Engineer: The target is a WYL domain-containing protein: MNGLIAAAIEQRRLLKLVYSAGSRIVEPHVYGRTSDSKELLRCYQLAGESASRHRAGWKLLRARDVAAIEVLDVRFEPRAGYKPGDPAIRQVFARV

The starting binder is a nanobody, numbered sequentially rather than by an antibody scheme: EVQLVESGGGLVQAGGSLRLSCAASGSISNRILLRWYRQAPGKQRELVASITSDDDTNYVDSVKGRFTISRDNAENTLYLQMNSLKPEDTAVYYCWDLRLNPTVRQYWGQGTQVTVSS

Co-folded model of the target and the binder:
Amino acid sequence: MNGLIAAAIEQRRLLKLVYSAGSRIVEPHVYGRTSDSKELLRCYQLAGESASRHRAGWKLLRARDVAAIEVLDVRFEPRAGYKPGDPAIRQVFARV
Amino acid sequence: EVQLVESGGGLVQAGGSLRLSCAASGSISNRILLRWYRQAPGKQRELVASITSDDDTNYVDSVKGRFTISRDNAENTLYLQMNSLKPEDTAVYYCWDLRLNPTVRQYWGQGTQVTVSS
Repeated sequence: MNGLIAAAIEQRRLLKLVYSAGSRIVEPHVYGRTSDSKELLRCYQLAGESASRHRAGWKLLRARDVAAIEVLDVRFEPRAGYKPGDPAIRQVFARV
Repeated sequence: EVQLVESGGGLVQAGGSLRLSCAASGSISNRILLRWYRQAPGKQRELVASITSDDDTNYVDSVKGRFTISRDNAENTLYLQMNSLKPEDTAVYYCWDLRLNPTVRQYWGQGTQVTVSS
């Protein structure tokens, strides 16, 4: 379990997630574990990966693929239409 | 460098409408998110509304159905249409712009006063 992801969700703070291909700025909504022990993050992506073609929208990201995490000093409110139940996430570590 | 200038505030009677504008200087590249905030006397600054580059919007509950955030990329301008105004909407309204270049940076406007009389 990644404590920075969980804390950002509990505090409703934006995350910068760094991947090998670039970074994403996201509103993290739900973080947890699947039945096969993968850790997933449901988030709303505001900006993404060095390419401008990756649009804002809901993403389901693997926590394992993230090389670095920065919790930003910017808060957010949960998105309208956000559904807190995600059937893929069997064990919830944190949700907004 | 990003500079933000709000306009359109003023005095209005309860039930009335105002439209706030926020003109941004410079390029809109690397923009993450735009917001309106407000601060009433003696209170902390609070979020009002946000809009993404794809025009996805979000609002605090107290303004849903009354306020509409929008933007015009050609004019590099952010708007807040405020309808059905109430005395509790009285505040200084601030434009806010979040950029990634190469770090995440926040930019604030100077604010515009909105006063709603009964």

How does it sit?

Analyst: CDR1 rests on the target's I25, L46 and A47 and reaches the R75 backbone. CDR2 meets target Y44, R55, A56, E77 and P78, while CDR3 covers target L72 to V74. All structures and binding effects here are computed, with no experimental test. Each trial changes the best binder so far, the template.

Engineer: The first trial is I32L/T57Q. I32 nestles against target I25, L46 and A47; T57 grazes target R79. Is this an improvement?

Analyst: No, a large predicted regression. L32 only brushes target I25 and A47, Q57 finds no steady partner, and binder Q106 leaves target V74. Leucine's different branching may fit less snugly.

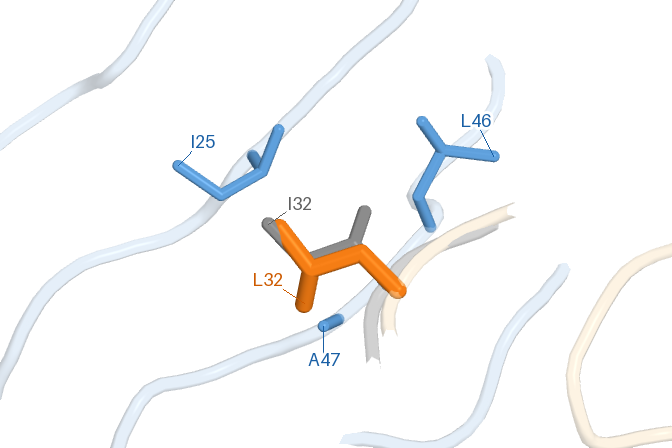
I32L beside target I25, L46 and A47, with the old side chain gray, the new orange and the target blue. Throughout, dashed lines are the polar contacts of just the one model drawn; some don't hold up in repeat predictions, and the text doesn't count them.

Engineer: Is I32L/N58R predicted to stick better? I32 has those same partners, and N58 hydrogen-bonds to the target's E77 and P78 backbone.

Analyst: No, predicted binding is much worse. L32 loses target L46. R58 lies against target R79 and keeps the P78 bond but drops E77. Binder D56 gains a salt bridge to R79, apparently too little compensation.

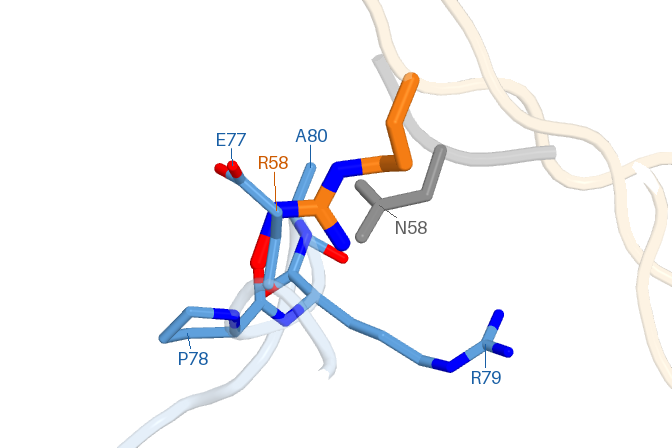
N58R with target E77, P78, R79 and A80.

Engineer: T52 skims target Y44, L46, A56 and R79, and N58 holds that backbone. Would T52D/N58Y be expected to raise or lower binding?

Analyst: Neither; it is predicted to stay about level. Binder D52 and D56 form salt bridges with target R79, while Y58 leans on E77 without the backbone bonds. Gains and losses may cancel.

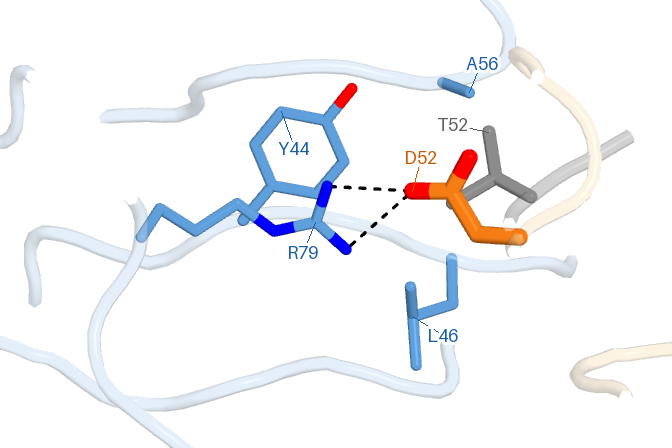
T52D with target Y44, L46, A56 and R79.

Engineer: Is I32L/N58S an improvement, with I32 on the hydrophobic patch and N58 on the target's backbone?

Analyst: No, it is predicted to be far worse. L32 makes only faint contact, and S58 has no steady partner, probably being too short.

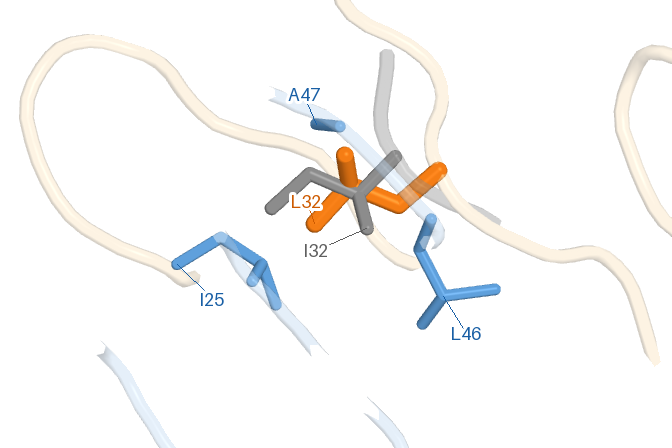
I32L with target I25, L46 and A47.

Engineer: D54 forms a salt bridge with target R55, and touches and hydrogen-bonds to A56. L100, in CDR3, grazes target K16 and I25. Is D54A/L100D predicted to bind better?

Analyst: Yes, predicted binding improves, and this becomes the template. A54 merely brushes target A56, but D100 forms a salt bridge with K16. An acid plausibly suits that lysine better than leucine, though neither change is tested alone.

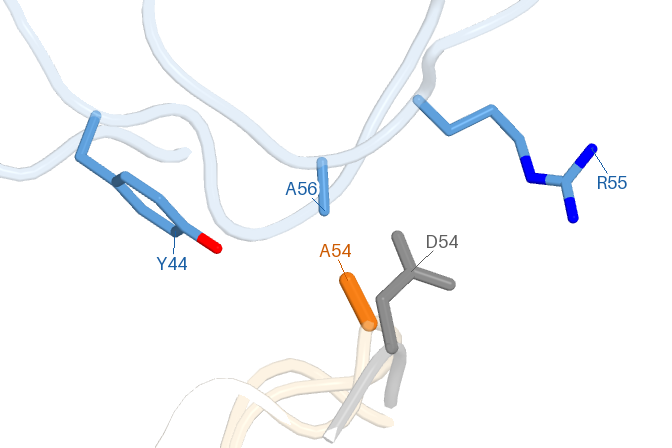
D54A with target Y44, R55 and A56.

Engineer: Here I32 still covers its patch, but N58 only skims target E77 through A80. Would I32L/N58Q be expected to raise or lower binding?

Analyst: Neither, by prediction, so the template stays. Q58 bonds to the target's E77 and P78 backbone and rests on R79, and binder T52 engages target Y44. L32 holds only target I25, which may offset those gains.

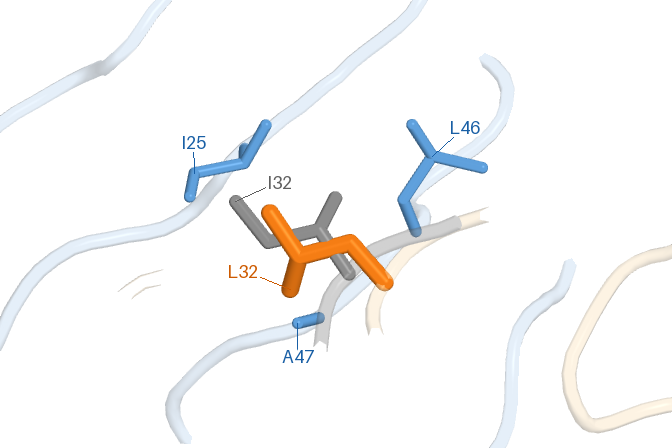
I32L near target I25, L46 and A47.

Engineer: S53 lightly touches target L46 and A56; L98 sits against target V74. Does S53N/L98K represent an improvement?

Analyst: No, a severe predicted regression, with no reliable placement of the binder. Lysine's charge may be unwelcome beside hydrophobic V74, but there are no contacts to confirm that.

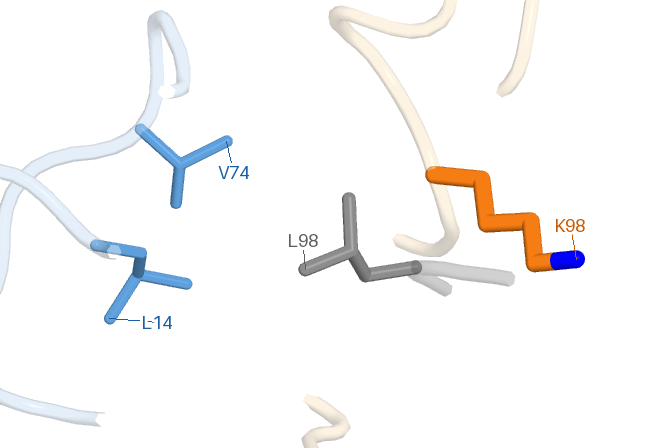
L98K laid onto the template's pose, with target L14 and V74.

Engineer: Is I32V/N58Q expected to stick better? Again I32 covers target I25, L46 and A47, and N58 skims the E77 loop.

Analyst: Yes, predicted binding improves, making this the template. V32 keeps the whole patch and Q58 makes its backbone bonds. Binder T52 engages target Y44, and A54 settles on A56. Only position 32 differs from I32L/N58Q, so valine beats leucine here, perhaps because it branches near the backbone as isoleucine does.

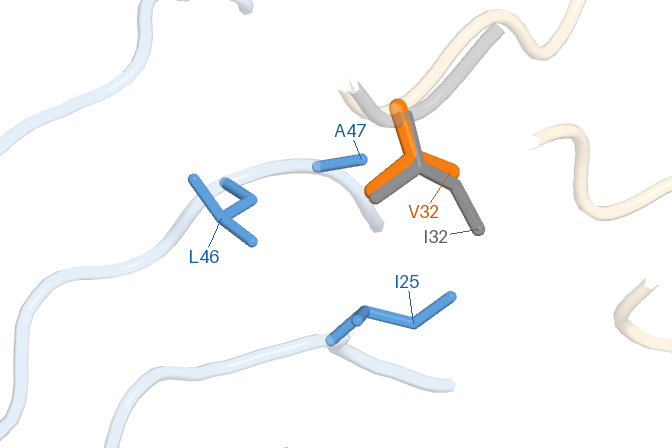
I32V with target I25, L46 and A47.

Engineer: L33 rests on target L46, while D100 pairs with target K16 and touches I25. Is L33K/D100N predicted to raise or lower binding?

Analyst: It is expected to lower it sharply; no dependable pose emerges. The pair puts charge beside a hydrophobic residue and removes the lysine's acidic partner, and either could hurt.

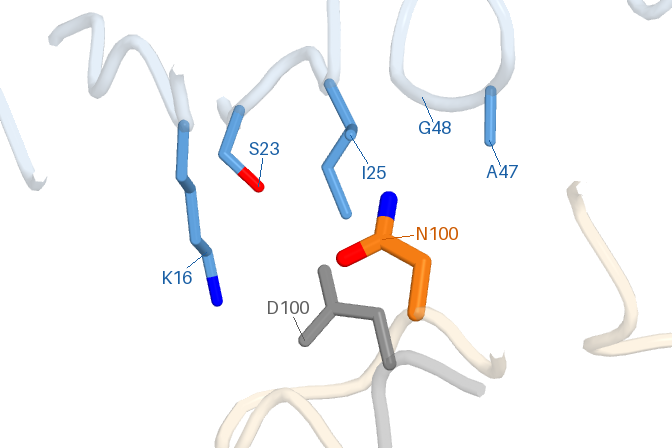
D100N laid onto the template's pose, with target K16, S23, I25, A47 and G48.

Engineer: Is L33I/D56Y an improvement? L33 contacts target L46, and D56 lies against target Y44 and hydrogen-bonds to it.

Analyst: No, a large predicted regression. I33 keeps its contact, but Y56 lies on target R79 instead of Y44. Binder T52 also loses Y44, and A54 loses target A56, suggesting the bulky ring unsettles CDR2.

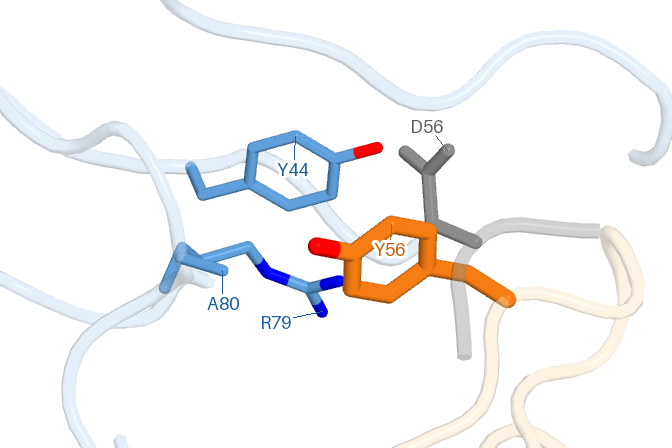
D56Y with target Y44, R79 and A80.

Engineer: W96 presses on target V74, and D100 holds target K16 and I25. Is W96P/D100N expected to bind better?

Analyst: No, predicted binding is far worse, and the binder's position is uncertain. Proline removes a broad hydrophobic surface and may distort the base of CDR3, while asparagine cannot form the salt bridge.

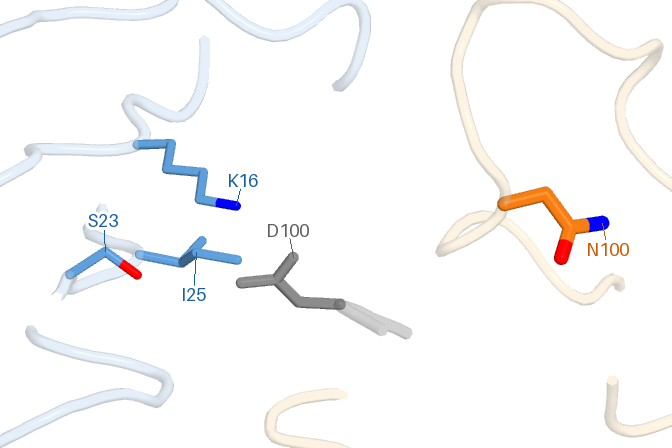
D100N laid onto the template's pose, with target K16, S23 and I25.

Engineer: R35 hydrogen-bonds to the target's R75 backbone, and S53 now bonds to that of A56. Would R35T/S53D be expected to raise or lower binding?

Analyst: Lower it greatly, by prediction. D53 gains a salt bridge with target R55, but T35 finds no lasting contact, presumably lacking arginine's reach. Binder T52 and A54 also lose their partners.

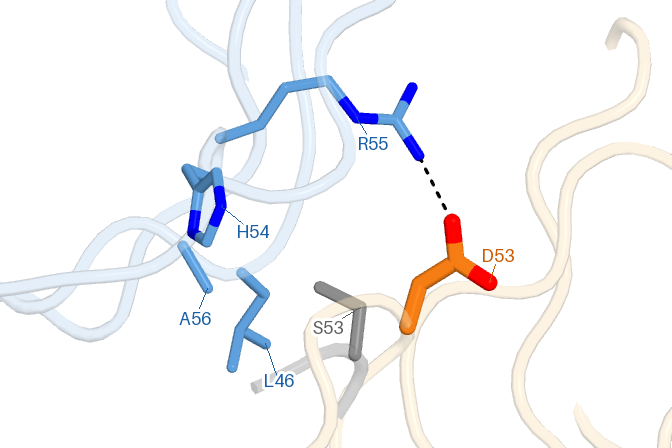
S53D with target L46, H54, R55 and A56.

Engineer: Is R35Y/D100F an improvement, given R35's bond to target R75 and D100's bridge to target K16?

Analyst: No, the prediction is much worse and gives no trustworthy arrangement. Aromatic rings probably substitute poorly for these charged side chains, though their effects cannot be separated.

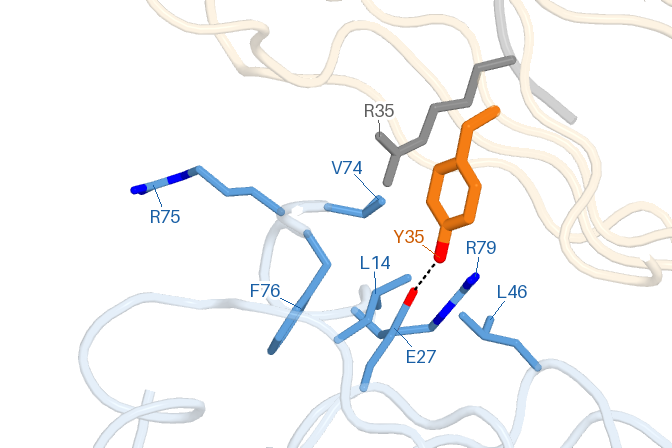
R35Y with target L14, E27, L46, V74, R75, F76 and R79.

Engineer: D56 holds target Y44, and L98 now just grazes target L14 and V74. Is D56R/L98R predicted to stick better?

Analyst: No, it is expected to bind far worse, with no convincing pose. R56 might repel the target's nearby R79, and R98 would bring charge to a hydrophobic spot, as lysine did.

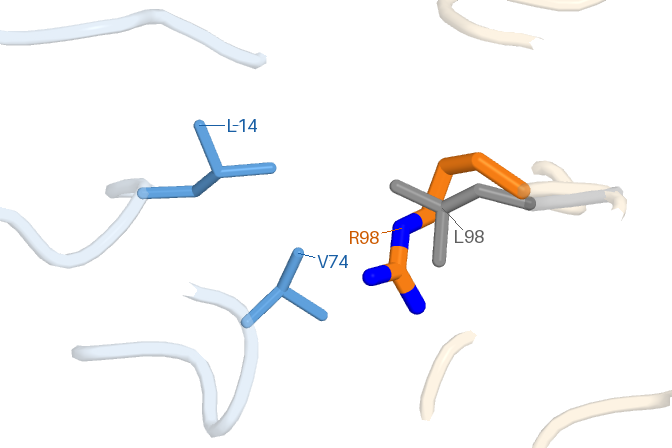
L98R laid onto the template's pose, with target L14 and V74.

Engineer: A54 rests on target A56, and L98 has that light contact with L14 and V74. Would A54D/L98F be expected to raise or lower binding?

Analyst: It is predicted to lower it. F98 contacts target L14, L72 and V74, and D54 bonds to the A56 backbone, without its original R55 bridge. However, binder L33 loses target L46 and T52 loses Y44, so local gains may cost fit elsewhere.

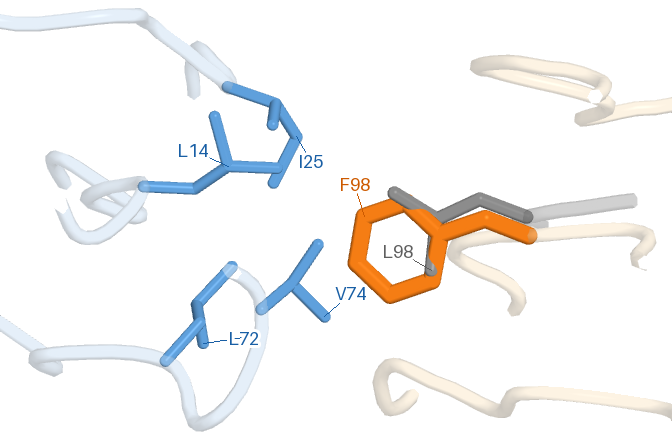
L98F with target L14, I25, L72 and V74.

Engineer: L33 lies on target L46, and R35 bonds to the target's R75 backbone. Does L33I/R35H represent an improvement?

Analyst: No, a large predicted regression, without a settled pose. Isoleucine kept the L46 contact earlier, so histidine's shorter reach is the likelier cause, though that is unproven.

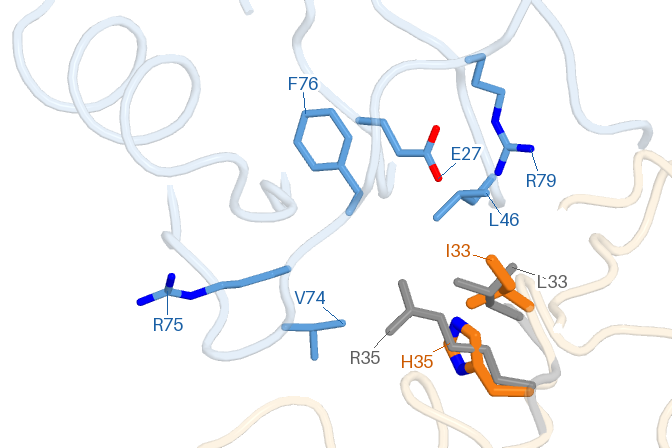
R35H and L33I laid onto the template's pose, with target E27, L46, V74, R75, F76 and R79.

Engineer: Which design is best overall?

Analyst: The one carrying I32V/D54A/N58Q/L100D, predicted to bind far better than the start, with a confidently modelled interface: EVQLVESGGGLVQAGGSLRLSCAASGSISNRVLLRWYRQAPGKQRELVASITSADDTQYVDSVKGRFTISRDNAENTLYLQMNSLKPEDTAVYYCWDLRDNPTVRQYWGQGTQVTVSS

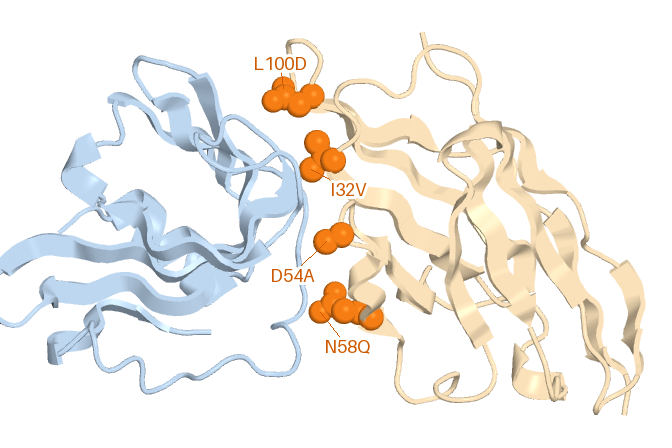
The final complex, target pale blue and binder pale orange, with side chains that differ from the start as orange spheres.

Engineer: What does this target want from a binder?

Analyst: The predictions favor compact hydrophobic residues, V32 and L33, over the target's I25, L46 and A47, and an acid at binder position 100 facing target K16. They favor retaining the long R35 for the target's R75 backbone, and W96, V104 and Q106 along target L72 to V74. In CDR2, they favor T52 and D56 on target Y44, small S53 and A54 beside target A56, and Q58 reaching the target's E77 and P78 backbone.

They disfavor leucine at 32, positive charge at 33 or 98, bulky residues at 56, and replacing R35 or D100, although changes came in pairs and individual blame is mostly inferred. New salt bridges or larger hydrophobic contacts do not appear to pay when the hold on target Y44 or L46 slips.